Designing an antibody Fv against a viral helix-turn-helix protein

The chemical problem at this site was its mixture of surfaces. Charged side chains and exposed loop backbone, which need polar partners when they lose their water, lay alongside prolines and aromatic rings, which suit nonpolar contact. The target was a putative DNA-binding, helix-turn-helix domain protein from a viral metagenome, and the binder was an antibody Fv.

Target sequence: MESKRNNLEINADILRVAQGGALKTHIVYGANLNFEVVKGYLERLIGSGLLRHDPPRYYATEKGVMYLTRFNSLVRCM

Starting design: VH: QVQLQESGAEVMKPGASVKISCKATGYIFRLSGMEWVKQRPGHGLEWIGEIEPFDNEAYYNEKFKGKATFTADTSSNTAYMQLSSLTSEDSAVYYCARGDKALAYWGQGTTLTVSS VL: DIELTQSPATLSVTPGDSVSLSCRASQSVEKQLHWYQQKSHESPRLLIKYATTLESGIPSRFSGSGSGTDFTLSINSVETEDFGMYFCQQRFRTPFTFGGGTKLEIK

Predicted structure:
């Protein structure tokens, strides 16, 4: 059964894929998104300093890795 | 298993153009990038750039802008690099490599010799 | 562009020796530094990714260390199959530059 992810989960999925650098295609398929939806998430993550864009690749920043670490810790408590 | 098969060795004259192919098997071609690398004796390895086969977006090392042109054909699972206005400086081995987070899969290399 | 300086250029050793190869970046690349081996007439082979992570299928005598600007590839007890060229590559920022290489050769 598929359930909708919240934005926190989608951010974490994108950041996980973007560790070590990811093409947009890697993010779309690796985070289970589509090309229309991914644009908004990428813009917001870059704007928040969690992701950087060094064309053609996107990279989780140190702040982005911190987010991911904290998200993973929260999930383990559940 | 992932395999990248490049086209055969080329001998070309200065001023000509050449198109090197890289046929991919063993993975879904449009879901990963393709990178190109030049190797000359005494000059080591040089990253030329990368193409995303999904939409044919190409990104070049500034040093190779105007020299190299990338295309990809998702119907034949083949990436291409064209080198234009060839000079002796273009004589090298050219590799394609699957554009993951590190380069684990490489073609066998295509030797290009440019001579009068 | 981020420059990578490998040293030494050539390292002559006897099988069984342990060696360290250096790669230094002109600016921080964090852990986005990868190591490749290339033998004569062959394509490069990925050994170490993210400075320290051993690639699947690579013998455990290979290891990597470092982050930022100073990186080391270590080979514990060199075997005859290890002779060849070793390259580092940064993938922190395009263009994804390579070091000039270290040749590991038999003494």
């Amino acid at each position: 059964m598929e359930s909708k992810r919240n934005n926190l989960e989608i951010n974490a999925d994108i950041l996980r894929v973007a560790q070590g650098g990811a093409l947009k295609t890697h993010i779309v398929y690796g985070a289970n998104l589509n090309f229309e939806v991914v644009k908004g998430y990428l813009e917001r993550l870059i704007g928040s300093g969690l992701l950087r864009h060094d064309p053609p690749r996107y990279y989780a920043t140190e702040k982005g890795v911190m987010y991911l670490t904290r998200f993973n810790s929260l999930v383990r408590c559940m | 298993q992932v395999q990248l098969q490049e086209s055969g060795a080329e001998v070309m004259k200065p001023g000509a153009s050449v198109k090197i192919s890289c046929k991919a098997t063993g993975y879904i071609f449009r879901l990963s990038g393709m990178e190109w690398v030049k190797q000359r004796p005494g000059h080591g390895l040089e990253w030329i750039g990368e193409i995303e086969p999904f939409d044919n977006e190409a990104y070049y090392n500034e040093k190779f802008k105007g020299k190299a042109t990338f295309t990809a054909d998702t119907s034949s699972n083949t990436a291409y690099m064209q080198l234009s206005s060839l000079t002796s400086e273009d004589s090298a081995v050219y590799y394609c490599a699957r554009g993951d987070k590190a380069l684990a899969y490489w073609g066998q290399g295509t030797t290009l010799t440019v001579s009068s | 562009d981020i420059e990578l300086t490998q040293s030494p250029a050539t390292l002559s050793v006897t099988p069984g020796d342990s060696v360290s190869l250096s790669c230094r970046a002109s600016q921080s690349v964090e852990k986005q530094l990868h190591w490749y081996q290339q033998k004569s007439h062959e394509s490069p082979r990925l050994l170490i990714k993210y400075a320290t992570t051993l690639e699947s299928g690579i013998p455990s005598r290979f290891s990597g260390s470092g982050s930022g600007t100073d990186f080391t590839l270590s080979i514990n007890s060199v075997e005859t199959e290890d002779f060849g060229m070793y390259f580092c590559q940064q993938r922190f920022r395009t263009p994804f530059t390579f070091g000039g290489g270290t040749k590991l050769e038999i003494k």

All structures here were computed, and every effect on binding is an estimate that has not been tested experimentally. H: and L: mark the binder's heavy and light chains, and residues without a prefix belong to the target. Numbering runs sequentially along each chain and follows no antibody scheme. Each mutant was made from, and compared with, the best design so far, called the working design.

H:L31D + H:F54D + H:G99S + H:K101A was predicted to weaken binding greatly. Originally, H:Leu31 rested against Tyr29 and H:Phe54 against Phe35, while in CDR-H3 the H:Gly99 backbone hydrogen-bonded to Arg57 and H:Lys101 to the backbone of Val17 and Gln19. The mutant could not be placed reliably. Stripping away nonpolar contact and the lysine's reach together was plausibly too much.

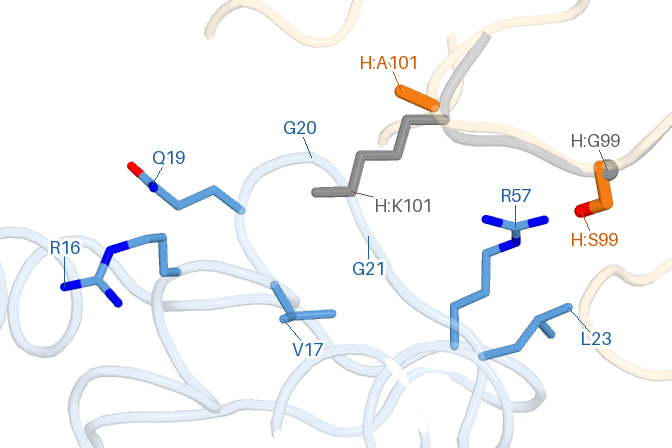
H:K101A and H:G99S are overlaid on the earlier pose near Val17, Gln19 and Arg57, with old side chains gray, new ones orange and target residues blue. In every panel, a dashed line is a polar contact in that particular model; some don't hold up in repeat predictions, and the text doesn't count them.

Introduced into the binder, H:F54M + H:G99Q gave a severely compromised predicted affinity. It removed the ring facing Phe35 and put a long side chain where glycine had approached Arg57. Crowding was possible, but there was no dependable pose to confirm it.

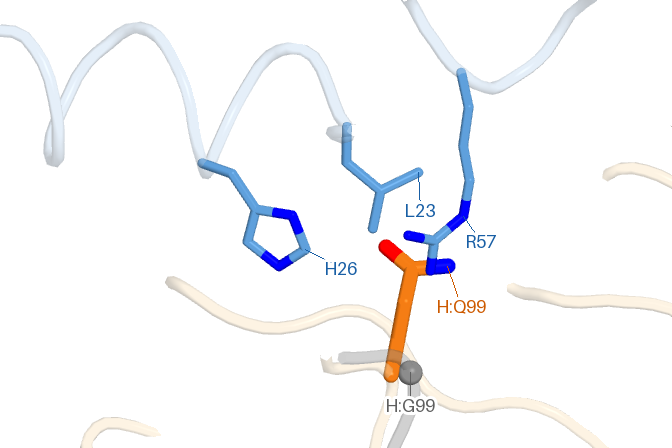
H:G99Q is shown on the earlier pose with Leu23, His26 and Arg57.

Against the target, the H:G33D + L:T94I form performed far worse in the model than the working design. H:Gly33 had only grazed Leu23 and His26, and L:Thr94 had hydrogen-bonded to Asp54 and the Pro55 backbone. No clear pose emerged. Either the added charge in CDR-H1 or the missing hydroxyl in CDR-L3 could have been responsible.

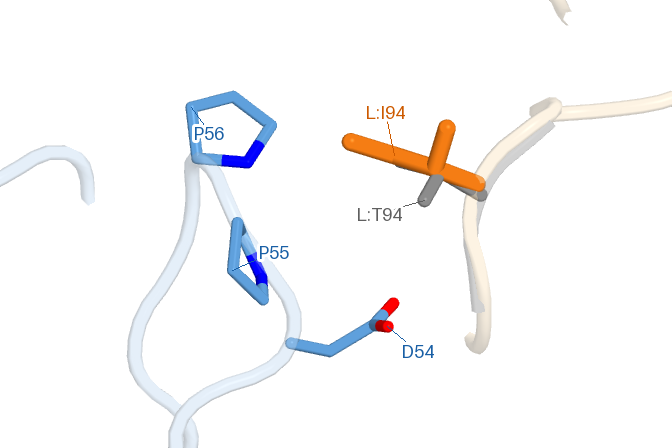
L:T94I is superimposed on the earlier pose beside Asp54, Pro55 and Pro56.

The L:T94S mutant's predicted grip was tighter than before, and it became the working design. Serine kept the hydrogen bond to the Pro55 backbone, although the bond from its own backbone to Asp54 was absent. The contacts did not explain the gain. Perhaps a hydroxyl without threonine's methyl group fitted this proline-containing turn more easily.

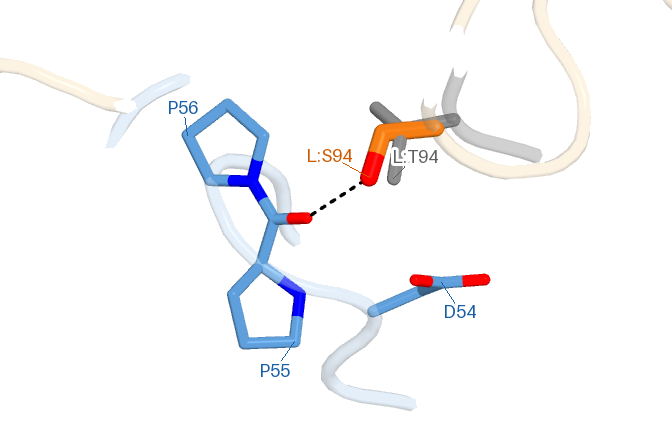
L:T94S is shown beside Asp54, Pro55 and Pro56.

Predicted binding with H:L31D worsened. The aspartate in CDR-H1 still lay against Tyr29, but a carboxylate is costly to desolvate and probably suited the ring less than leucine did. Elsewhere, the salt bridge from L:Arg93 to Asp54 disappeared.

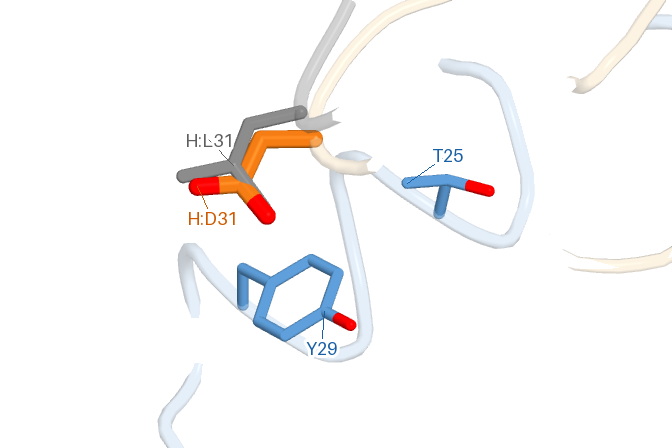
H:L31D is shown with Thr25 and Tyr29.

Benchmarked against the working design, H:E50M ranked far lower for predicted binding. This CDR-H2 glutamate had touched Leu23 and Pro56 and formed a salt bridge with Arg57, and the mutant had no trustworthy pose. Methionine offers similar length without the charge, so this single edit suggested that pairing with Arg57 mattered.

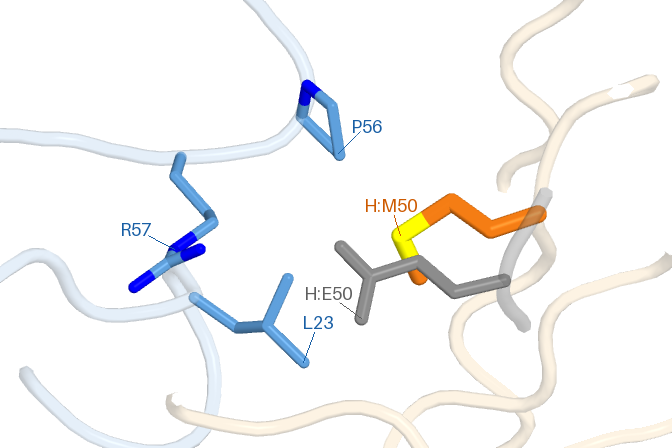
H:E50M is shown among Leu23, Pro56 and Arg57.

H:F54D weakened computed binding. The phenylalanine in CDR-H2 had packed against Tyr29 and Phe35, whereas aspartate only brushed Thr25 and Phe35. The L:Arg93 salt bridge was lost again, and new contacts, including a hydrogen bond from H:Arg30 to Tyr29, did not compensate. This aromatic patch appeared to prefer a ring to a small acid.

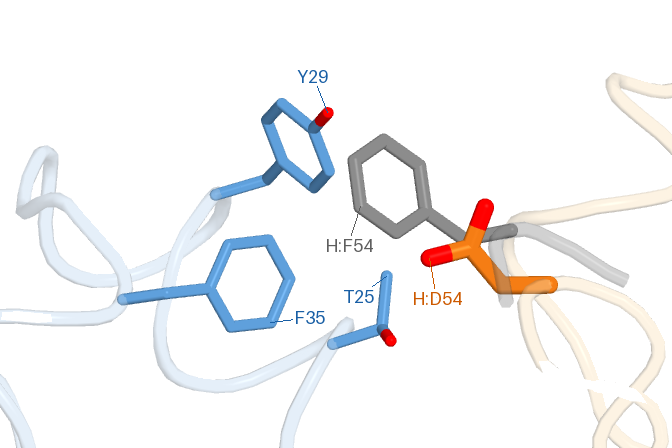
H:F54D is shown with Thr25, Tyr29 and Phe35.

With H:L31D + L:F92S, the expected affinity was compromised. L:Ser92 kept its backbone bond to Arg52 and added hydrogen bonds to Arg52 and Tyr59, but gave up the ring's packing against that arginine. H:Asp31 still touched Tyr29. Because H:L31D had already hurt alone, the serine's own effect remained unclear.

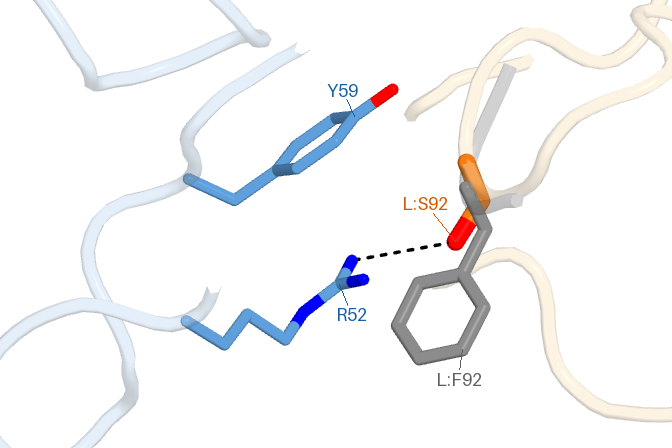
L:F92S is shown beside Arg52 and Tyr59.

The H:L31Y + H:E52P + H:Y59Q + H:G99T form was predicted to perform far worse than the working design. H:Glu52 had hydrogen-bonded to the side chain and backbone of Thr25, which proline's side chain could not do, and H:Tyr59 had covered Pro55 and Pro56. With the residues facing Tyr29 and Arg57 also changed, and no reliable pose, the blame could not be divided.

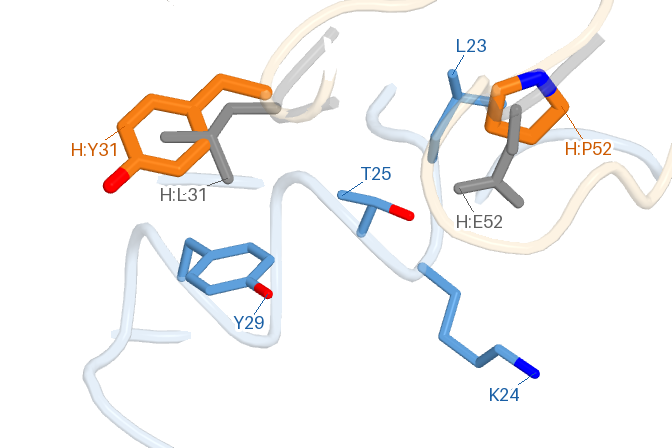
H:L31Y and H:E52P are overlaid on the earlier pose near Leu23, Thr25 and Tyr29.

The modelled grip of L:Y50R + L:F92G was looser than before. In CDR-L2, arginine traded the tyrosine's contact with Gly20 for packing and a hydrogen bond at Gln19, whose backbone lost its bond from H:Lys101. L:Gly92 kept the backbone bond to Arg52 but not the packing, and the L:Arg93 salt bridge also went. Losing either ring may have contributed.

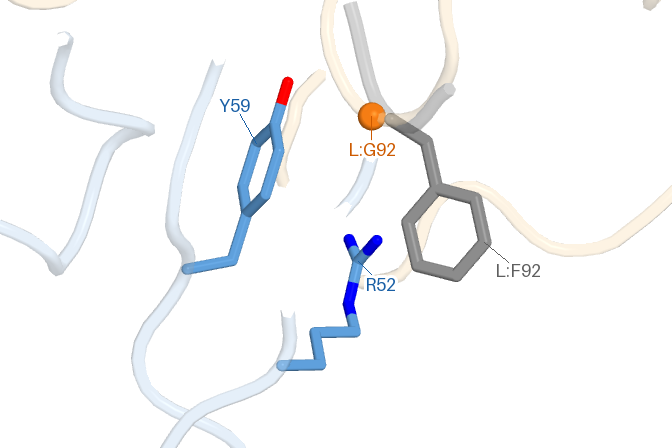
L:F92G is shown with Arg52 and Tyr59.

Predicted binding with H:R30K + H:F54Y + L:Q32Y + L:S94T held about level, so the edits were not kept. H:Lys30 stayed marginal, and H:Tyr54 retained Phe35 but left Tyr29. L:Tyr32 reached Tyr59 as well as Gly20, while L:Thr94 added hydrogen bonding to Asp54. Gains and losses may have cancelled, since serine had earlier outperformed that threonine.

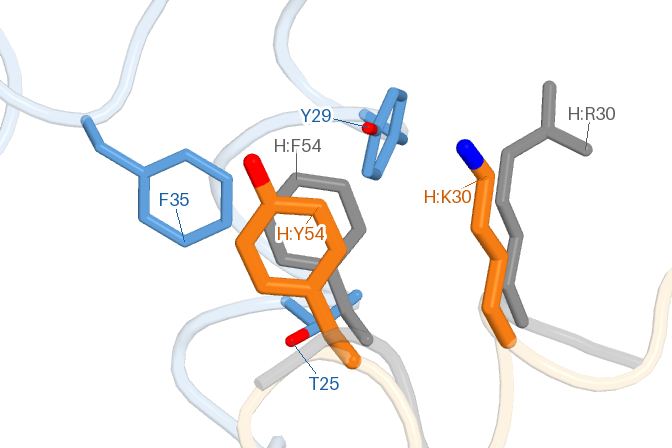
H:F54Y and H:R30K are shown near Thr25, Tyr29 and Phe35.

Set against the working design, H:E50I + H:D100M + L:Y50V + L:S94D ranked far lower for computed binding. It removed the H:Glu50 salt bridge, replaced H:Asp100, whose backbone also bonded to Arg57, shrank the residue over Gly20 and put an acid near Asp54. The pose was uncertain, but the earlier result with H:E50M made the lost glutamate a likely contributor.

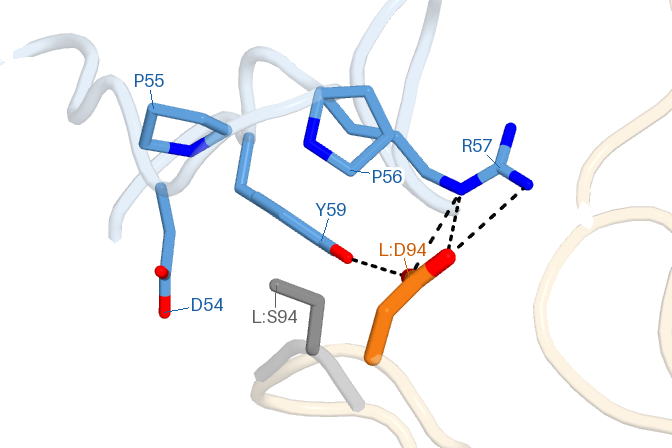
L:S94D is shown near Asp54, Pro55, Pro56 and Arg57.

H:F54Y + L:Q32N strengthened predicted binding, and both edits entered the working design. H:Tyr54 again touched Phe35 without Tyr29. In CDR-L1, glutamine's packing against Gly20 gave way to a hydrogen bond from asparagine to its backbone. L:Tyr50 bonded to that backbone too, while H:Lys101 lost its contact with Gly20. Satisfying an exposed peptide group may have helped, although neither edit was tested alone.

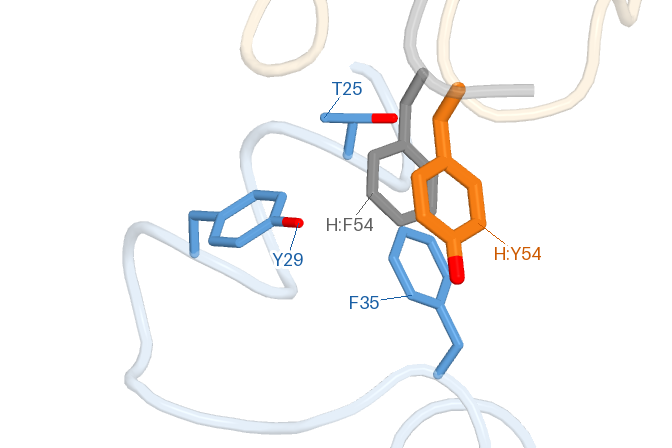
H:F54Y is shown with Thr25, Tyr29 and Phe35.

Introducing H:Y59F + H:D100N + L:R91T + L:S94D left the predicted affinity badly compromised. H:Tyr59 had lain over the prolines, the backbones of H:Asp100 and L:Arg91 had bonded to Arg57 and Tyr59 respectively, and L:Ser94 had bonded to Pro55. No convincing pose was found. Removing the positive charge of L:Arg91 near Arg57 did not rescue the set, and repulsion between L:Asp94 and Asp54 was one possible cause.

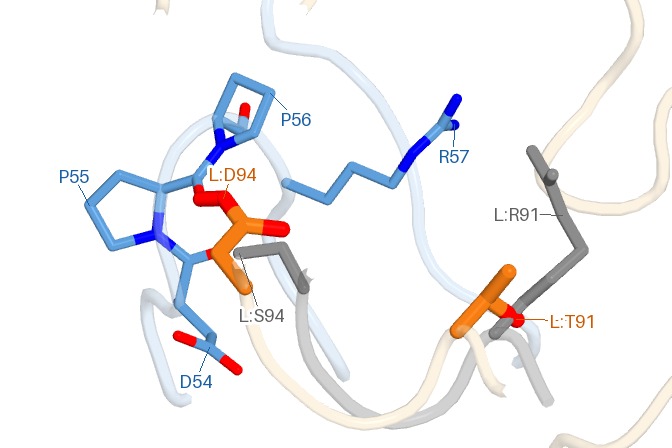
L:S94D and L:R91T are shown beside Asp54, Pro55, Pro56 and Arg57.

The H:P53L + H:D55N + H:L103S + L:R93L form performed better in the model than the working design and replaced it. None of the new heavy-chain residues touched the target consistently. L:Leu93 still packed against Asp54, shedding both the salt bridge and a like-charge encounter with Arg52. H:Leu31 and H:Tyr54 gained contacts with Thr25, and H:Glu52 left the Thr25 backbone and met Pro56. Both H:Glu50 and H:Glu52 lost Leu23. Less repulsion or a reshaped CDR-H2 could have accounted for the gain.

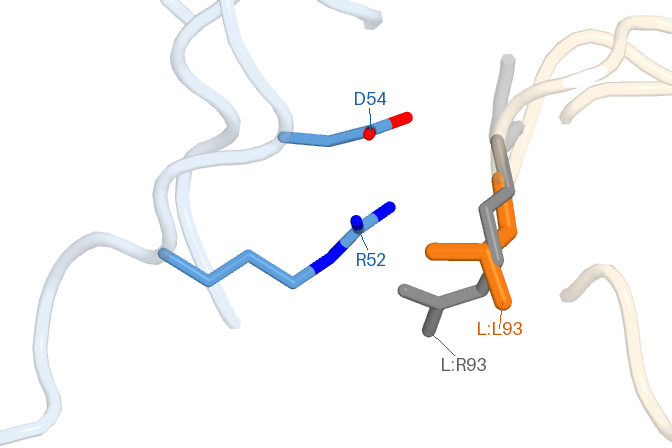
L:R93L is shown with Arg52 and Asp54.

The predicted grip of H:E52L + H:G99D + H:K101A + L:F96L was looser than before. H:Leu52 added contact with Leu23, L:Leu96 stayed against Arg57, and H:Asp99 formed a salt bridge with that arginine. However, Arg57 lost its bridge to H:Glu35 and its bond to the H:Asp100 backbone, and H:Ala101 no longer reached Val17 or Gln19. The new ion pair seemed to come at the expense of existing ones.

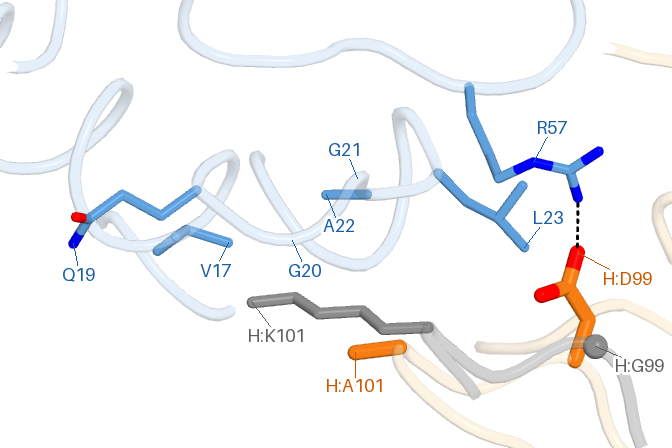
H:K101A and H:G99D are shown near Val17, Gln19, Leu23 and Arg57.

The best design overall carried H:P53L + H:F54Y + H:D55N + H:L103S + L:Q32N + L:R93L + L:T94S. It ranked far above the start for predicted binding, and its interface was modelled with confidence.

Final design: VH: QVQLQESGAEVMKPGASVKISCKATGYIFRLSGMEWVKQRPGHGLEWIGEIELYNNEAYYNEKFKGKATFTADTSSNTAYMQLSSLTSEDSAVYYCARGDKASAYWGQGTTLTVSS VL: DIELTQSPATLSVTPGDSVSLSCRASQSVEKNLHWYQQKSHESPRLLIKYATTLESGIPSRFSGSGSGTDFTLSINSVETEDFGMYFCQQRFLSPFTFGGGTKLEIK

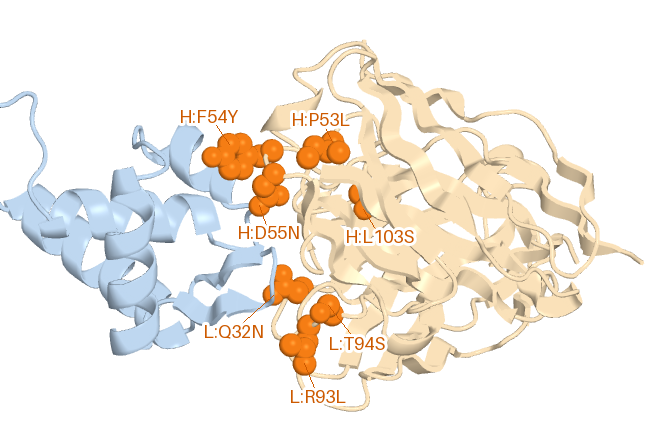
The whole final complex is shown with the target pale blue, the binder pale orange and the side chains that differ from the start as orange spheres.

The predictions favored a binder organized around Arg57, with the acids H:Glu35 and H:Glu50 pairing with it, the H:Gly99 and H:Asp100 backbones hydrogen-bonding to it, and L:Phe96 alongside. Around that center they favored leucine at H:31 against Tyr29 and an aromatic ring at H:54 against Phe35. The best design also kept H:Tyr59 over the prolines, L:Phe92 on Arg52, L:Tyr50 on Gly20 and H:Lys101 reaching the Val17 and Gln19 backbone, although these were only ever changed in combination.

A small hydroxyl side chain suited L:94. Asparagine at L:32 and leucine at L:93 had support only within groups of edits, and the asparagine's bond to Gly20 did not persist in the final model. The clearest things to avoid were losing the charge at H:50 and placing acids against the Tyr29 and Phe35 patch. On weaker evidence, the predictions also disfavored aspartate at L:94 and replacing H:Gly99, since every mutant with either change fared worse.